User: What surface does my minibinder cover on this DUF4286 domain-containing protein?

Target: MILYNVTVNVDKDAETEWLNWMRETHIPDVLATGMFLENKLYRILHDSEDGSINYSVQYFAENMDKLNEYMQVHSKKLQQDVQIKFQDRVVSFRTLLQAVE

Starting binder: EIEIDLENYSIEEVRREIKELNEKELTFIITLPRSDFTEAAVKGLRVIQKAVGRPYFLLSLTSREEGGYTILRFIVELSDENLNN

The two are predicted to dock like this:
């Protein structure tokens, strides 16, 4: 199982709108691709000095083949949706993790 | 490559460099005082976002430390949709 972790930094004044949109629209759209088994959403407790907030948006892929398909086929459109909605109020980066058994 | 020292840079000069390069794929080398990875990555991305001024895709992010500094390498791809606007 592969964890596709998206670290998102969101402006303080956009936080509530971003959370609502993530829960109601974006996360469902990502899951609807069929590439991930589930999602988890966490606030990162080490806050930024400028008052912006960091979140961990986690998507769990069964294997690297599913994750690669997501990245090749779906990811650009879904990232564009975020950029259209939030423009310069959100930045993000990705980390891939594998469960250690 | 576009080099940015977060302690001493001009956003206008960075924007000028981006225009002069006129490339779809850009590499940024960002230097800042030693920081944890998440903090450094966020600070670097905020500067890149302001400098680029349009949607982009982050293709690569790597980091290293040298003395008292964190040095980040970002590779970004500018959105085709912005090139048409």
């Amino acid at each position: 199982m592969i964890l596709y972790n998206v670290t998102v930094n969101v402006d303080k004044d956009a936080e509530t709108e971003w959370l609502n949109w993530m829960r109601e629209t974006h996360i469902p759209d990502v899951l609807a691709t069929g590439m991930f088994l589930e999602n988890k959403l966490y606030r990162i407790l080490h806050d930024s000095e400028d008052g912006s907030i960091n979140y961990s948006v986690q998507y769990f892929a069964e294997n690297m083949d599913k994750l690669n398909e997501y990245m090749q086929v779906h990811s650009k459109k879904l990232q564009q949706d975020v950029q259209i909605k939030f423009q310069d109020r959100v930045v993000s980066f990705r980390t891939l993790l594998q469960a250690v058994e | 490559e576009i080099e940015i020292d977060l302690e001493n840079y001009s956003i206008e000069e960075v924007r000028r460099e981006i225009k002069e390069l006129n490339e779809k794929e850009l590499t940024f080398i960002i230097t800042l005082p030693r920081s944890d990875f998440t903090e450094a990555a966020v600070k670097g991305l905020r500067v890149i976002q302001k400098a680029v001024g349009r949607p982009y895709f982050l293709l690569s992010l790597t980091s290293r430390e040298e003395g008292g500094y964190t040095i980040l390498r970002f590779i970004v791809e500018l959105s085709d949709e912005n090139l048409n606007n």

Advisor: It covers a strand surface bearing the target's Asn9, Val91 and Phe93, the loop around Asp88, and a helix carrying Lys76, Gln80 and Gln83. The binder meets these mainly with its second helix and third strand. All structures and binding effects here are computed, not measured.

User: Call the best design so far the reference. Is phenylalanine in place of Leu45, with isoleucine in place of Glu81, likely to gain or lose affinity?

Advisor: It is predicted to lose a great deal. Leu45 rests against the target's Val91 and Phe93, while Glu81 sits in a loop with no lasting contact. The variant has no reliable docking position. A ring may crowd position 45, but either change could be responsible.

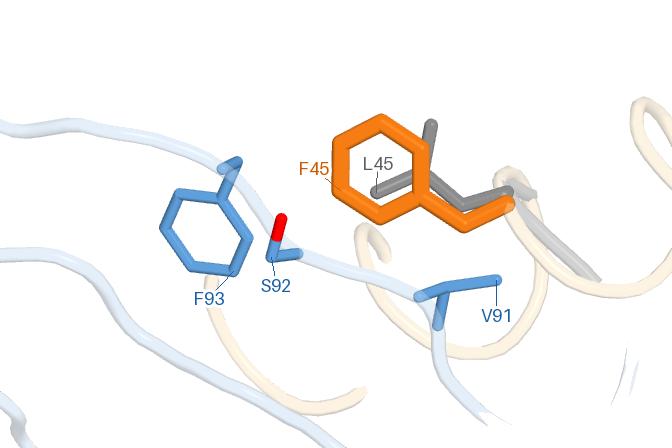
Phenylalanine (orange) in place of Leu45 (gray), overlaid on the earlier pose, with target Val91, Ser92 and Phe93 (blue). Throughout, dashed lines are the polar contacts of just the one model drawn; only those that persist from model to model count as bonds in the text.

User: What follows from lysine in place of Arg46 and methionine in place of Tyr56?

Advisor: Decline, predicted to be steep. Arg46 forms a salt bridge with target Asp11 and hydrogen bonds to Asn9 and the backbones of Asn9, Asp88 and Arg89. Tyr56's backbone bonds to target Gln83. No convincing complex emerges, perhaps because lysine cannot reproduce arginine's fan of hydrogen bonds, though the changes are not separated.

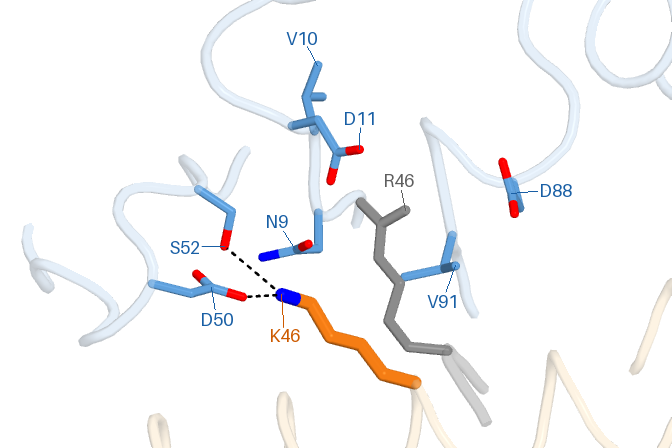
Lysine in place of Arg46, near target Asn9, Asp11, Asp88 and Val91.

User: Where does leucine in place of Phe37, with isoleucine in place of Leu61, land relative to the reference?

Advisor: Far below it, by prediction. Both original residues lean on target Phe93, one from the helix and one from the strand, and the variant's placement is uncertain. Both replacements are hydrophobic, which suggests that shape matters too.

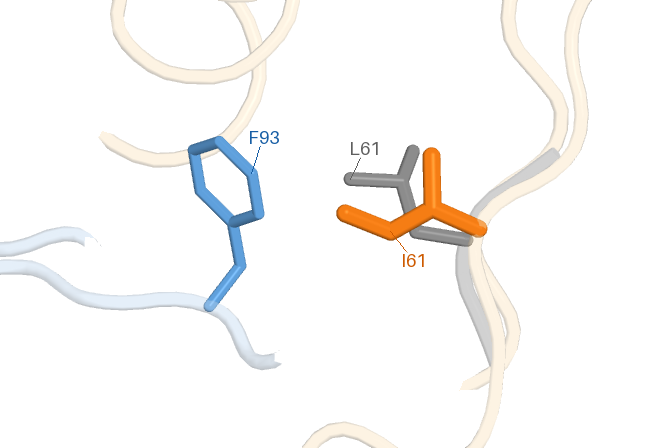
Isoleucine in place of Leu61, beside target Phe93.

User: I'm thinking about isoleucine in place of Tyr56. Worth it?

Advisor: Probably not; binding is predicted to fall. The backbone hydrogen bond to target Gln83 gives way to a glancing contact. Isoleucine has the same backbone atoms, so its branched side chain may be shifting the strand.

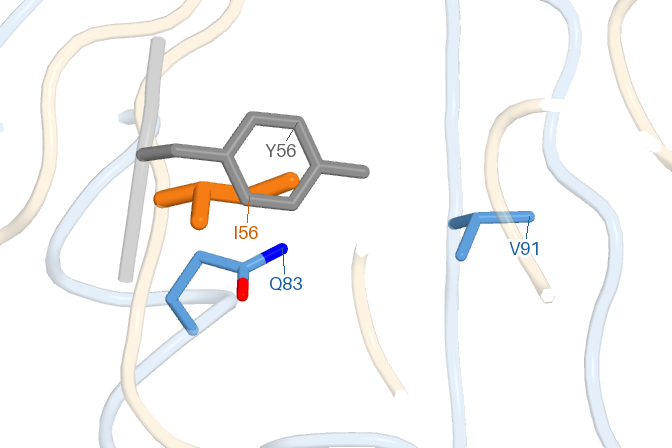
Isoleucine in place of Tyr56, with target Gln83 and Val91.

User: For tighter binding, is aspartate in place of Arg46, with valine in place of Gln49, worth synthesizing?

Advisor: No, it is expected to bind far worse, with no dependable bound arrangement. Aspartate would bring negative charge toward target Asp11. Valine cannot supply Gln49's hydrogen bonds to the target backbone at Gln87 and Val90. Either could explain the loss.

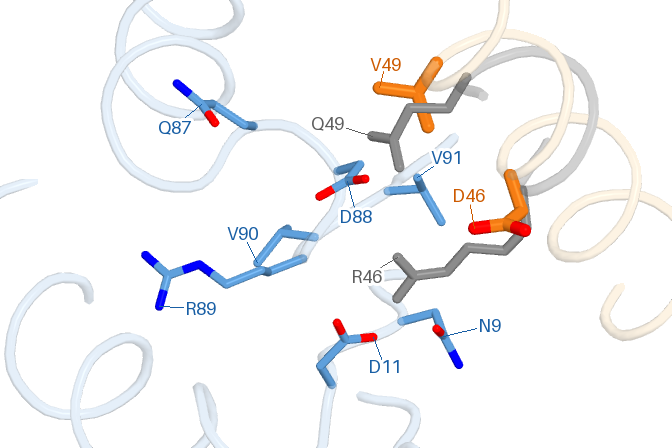
Aspartate in place of Arg46 and valine in place of Gln49, with target Asn9, Asp11 and Gln87 through Val91.

User: Would arginine in place of Leu45 gain or lose affinity?

Advisor: A large loss is predicted, and the binder finds no clear seat. Leucine's contact with target Val91 and Phe93 is nonpolar, and burying a charge there is probably costly.

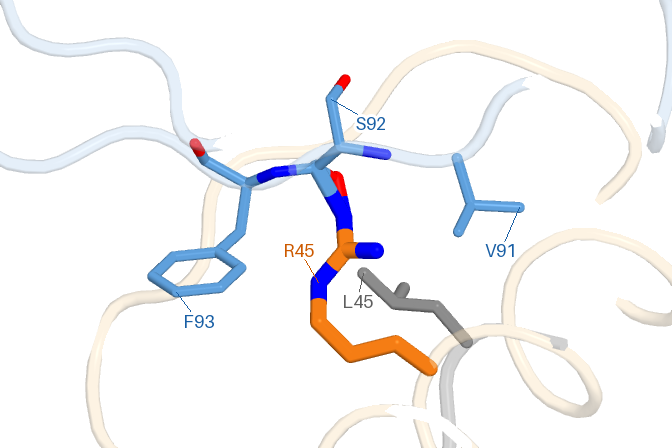
Arginine in place of Leu45, with target Val91, Ser92 and Phe93.

User: A verdict on glutamine in place of Leu45?

Advisor: Decline, computed to be large, again without a trustworthy complex. Glutamine is neutral and near leucine's size, so polarity alone seems enough to spoil the fit against target Val91 and Phe93.

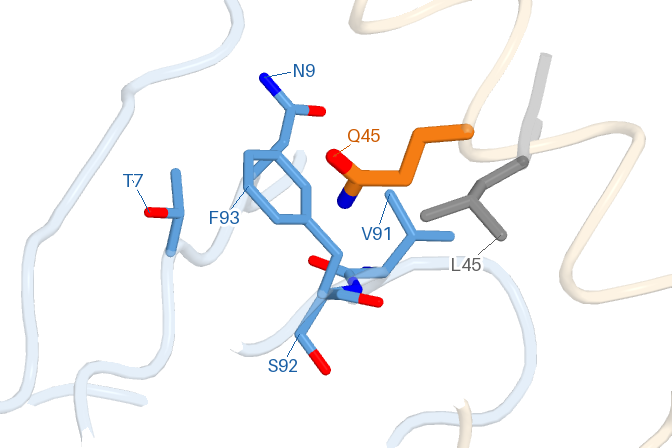
Glutamine in place of Leu45, near target Thr7, Asn9, Val91 and Phe93.

User: Where does valine in place of Glu39, with tyrosine in place of Leu83, land?

Advisor: Above the reference in predicted binding, so both changes carry forward. Glu39 lies near the target's Glu49, and valine removes that pairing of like charges without making a stable contact. Loop residue Leu83 has no regular partner, whereas tyrosine reaches target Gln87. Binder Arg46 also stops touching target Val90. This step cannot divide the credit.

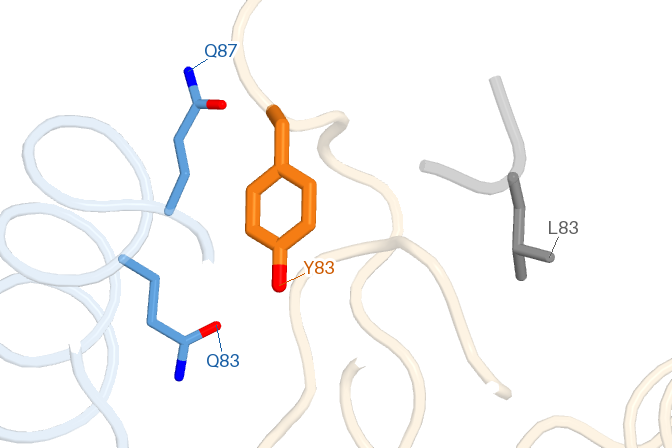
Tyrosine in place of Leu83, with the old binder overlaid on the new pose, near target Gln83 and Gln87.

User: I'm considering leucine in place of Val42 and tyrosine in place of Gln49. Worth it?

Advisor: Probably not; a sharp fall is predicted. Val42 sits against target Asn9, and Gln49 against target Asp88 and Val91. The variant cannot be placed reliably. Both replacements are larger, so crowding is plausible, as is losing glutamine's hydrogen bonding.

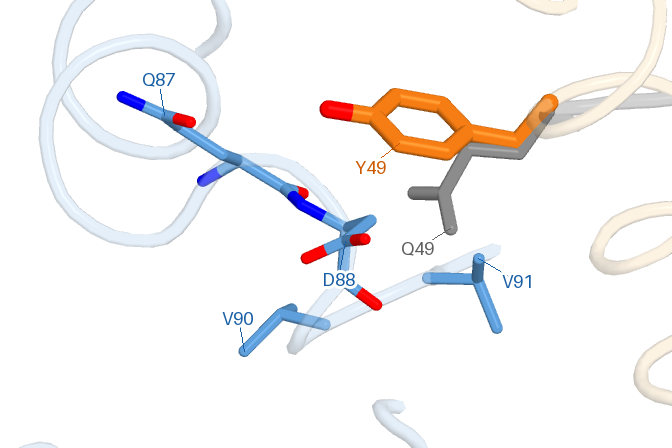
Tyrosine in place of Gln49, overlaid on the earlier pose, with target Gln87, Asp88, Val90 and Val91.

User: Is leucine in place of Thr38 worth synthesizing?

Advisor: Likely yes. Predicted binding improves, and this becomes the reference. Threonine touches target Phe93, while leucine keeps that contact and extends to His46 and Asn54. The longer nonpolar side chain apparently fills space beside the helix.

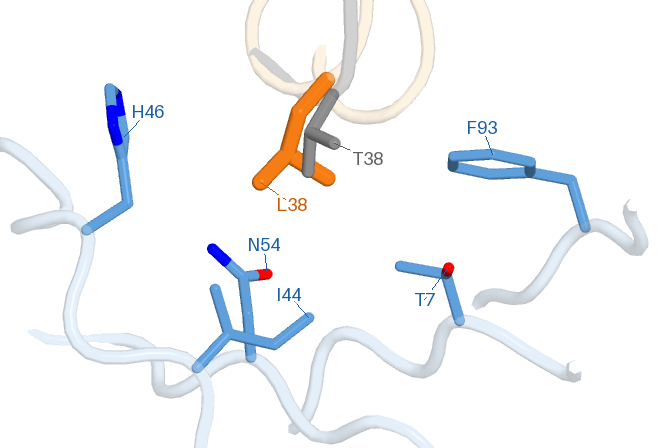
Leucine in place of Thr38, among target Thr7, Ile44, His46, Asn54 and Phe93.

User: Is leucine in place of Ala41 likely to gain or lose affinity?

Advisor: It is expected to lose heavily. Ala41 lies against target Phe93, and with leucine no well-defined complex appears. Where a methyl group already reaches the ring, extra bulk probably pushes the helix away.

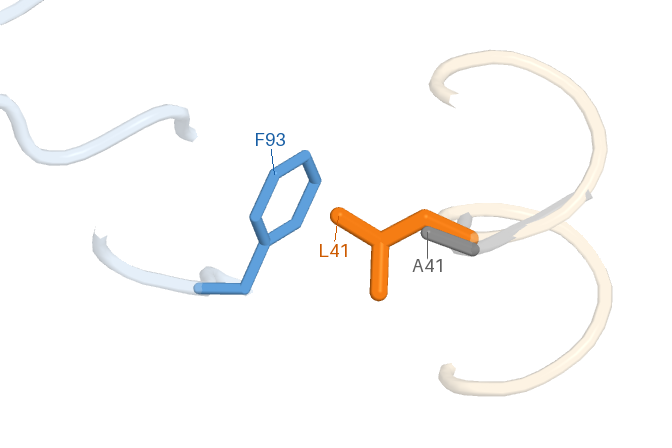
Leucine in place of Ala41, overlaid on the earlier pose, beside target Phe93.

User: What is the effect of asparagine in place of Lys43?

Advisor: None, as predicted, so the reference keeps lysine. Lys43 only grazes target Glu49, and asparagine has no consistent contact, so there seems little to lose.

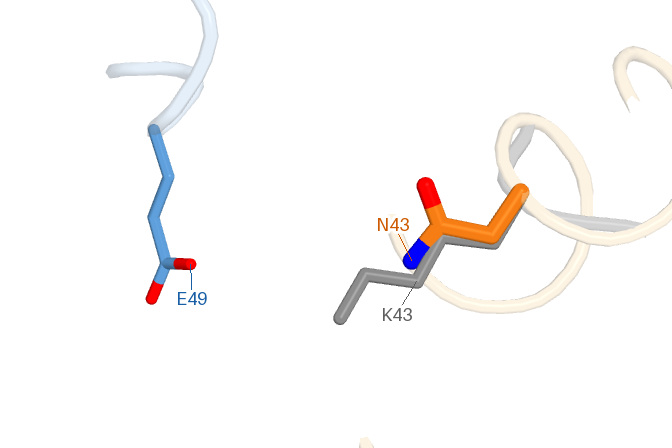
Asparagine in place of Lys43, with target Glu49.

User: Where does alanine in place of Leu38 land?

Advisor: Far below the reference in the predictions. Alanine loses target His46 and Asn54 and scarcely reaches Phe93. Elsewhere, binder Ser79 loses a hydrogen bond to target Gln80 and Tyr83 its packing against target Gln83, although Phe57 gains contact with target Gln80. Alanine, threonine and leucine together suggest that position 38 rewards reach.

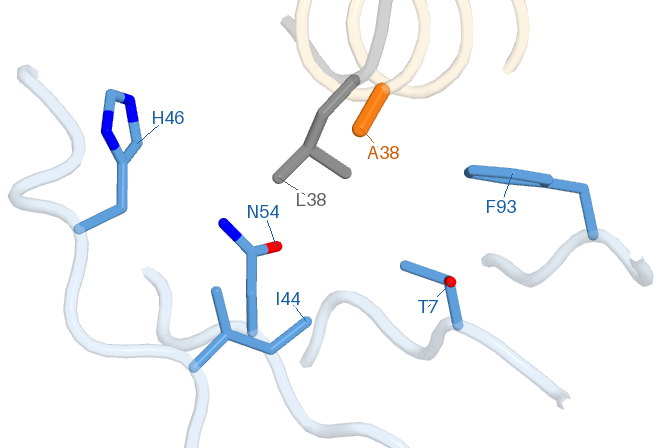
Alanine in place of Leu38, with target His46, Asn54 and Phe93.

User: How about tyrosine in place of Glu81? Worth it?

Advisor: Probably, yes. A gain is predicted, making this the reference. Glutamate merely brushes target Gln80, whereas tyrosine lies against Gln80 and Ile84, plausibly because a broad ring covers that helix better. Binder Pro55 also gains contact with target Gln80, and Tyr83 a hydrogen bond to the backbone of target Gln83.

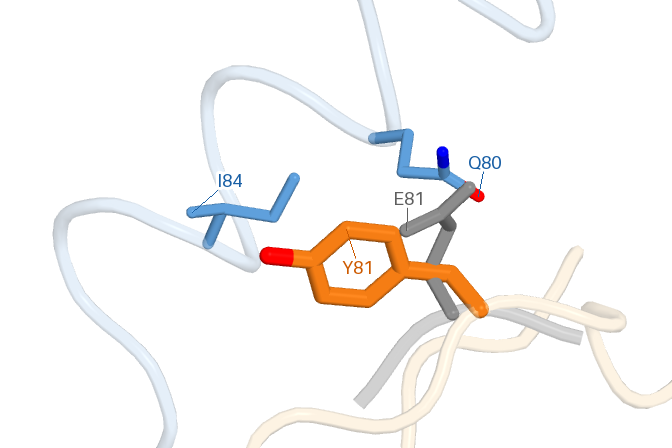
Tyrosine in place of Glu81, with target Gln80 and Ile84.

User: Is glutamine in place of Glu17 worth making for tighter binding?

Advisor: Probably not; predicted binding is about the same, and the reference stands. Neither residue engages the target from the first helix. Binder Leu38 and Val39 lose contact with target His46, at no evident cost.

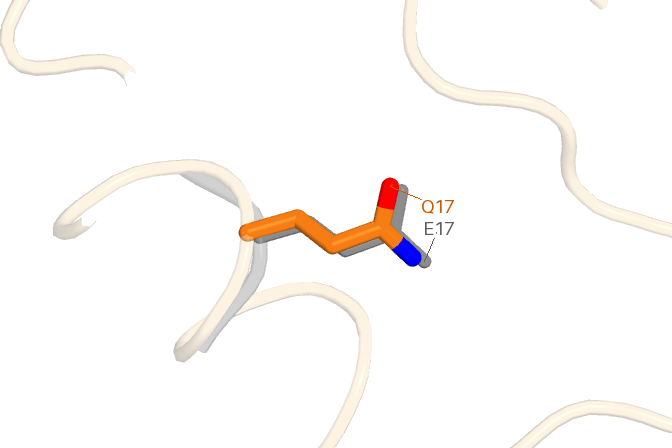
Glutamine in place of Glu17, with no target residue close enough to draw.

User: Would alanine in place of Val42 gain or lose affinity?

Advisor: A large loss is expected. Alanine still touches target Asn9, so the local contact does not explain it. Binder Gln49 trades packing against target Val91 for Gln87, Val39 leaves target His46, and Tyr56 settles against target Gln83. The smaller side chain may let the helix shift.

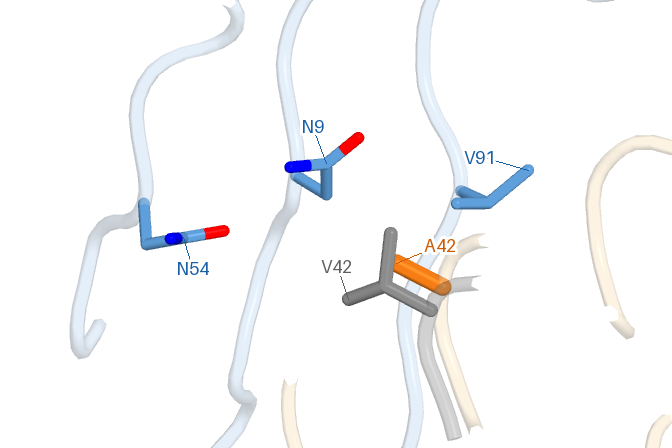
Alanine in place of Val42, with target Asn9, Asn54 and Val91.

User: A verdict on the effect of glutamate in place of Val39, with tyrosine in place of Arg64?

Advisor: None is predicted, so neither change is kept. Valine's contact with target His46 gives way to glutamate's with Ser48 and Glu49, including a hydrogen bond to the latter's backbone. Binder Lys43 gains a salt bridge to target Glu49, and these additions may offset the returning like charges. Position 64 has no persistent contact either way.

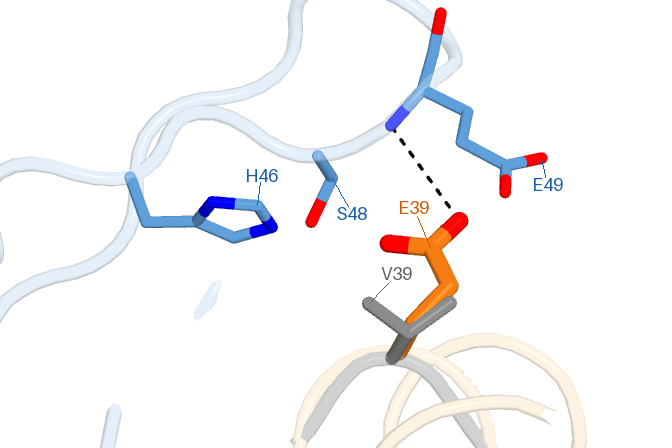
Glutamate in place of Val39, with target His46, Ser48 and Glu49.

User: Which design is best overall, and what does this target want?

Advisor: The best has leucine in place of Thr38, valine in place of Glu39, and tyrosines in place of Glu81 and Leu83. It is predicted to bind far better than the start, with a confidently modelled interface.

Final binder: EIEIDLENYSIEEVRREIKELNEKELTFIITLPRSDFLVAAVKGLRVIQKAVGRPYFLLSLTSREEGGYTILRFIVELSDYNYNN

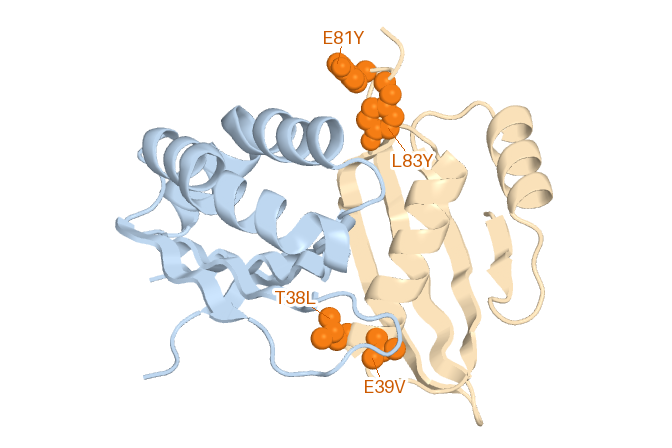
The final complex, with the target pale blue, the binder pale orange, and side chains that differ from the start as orange spheres.

The predictions favor a closely fitted nonpolar cluster around target Phe93, built from binder Phe37, Leu38, Ala41, Leu45, Leu58 and Leu61. Size is specific to the site: leucine's reach at 38, a small residue at 41, leucine at 45, and valine at nearby 42.

Beside that cluster, they favor keeping Arg46 and Gln49 to hydrogen-bond with the target backbone, though the evidence comes from paired changes. Along the target helix, they favor Tyr56 and an aromatic ring at 81. The best design also holds Phe57, Tyr83 and a salt bridge from Glu77 to target Lys76 there, none tested alone. Binder positions 17, 39, 43 and 64 appear more tolerant.

The changes to avoid, by these predictions, are charge or polarity at 45, bulk at 41, isoleucine at 56, and trimming 38 or 42 to alanine.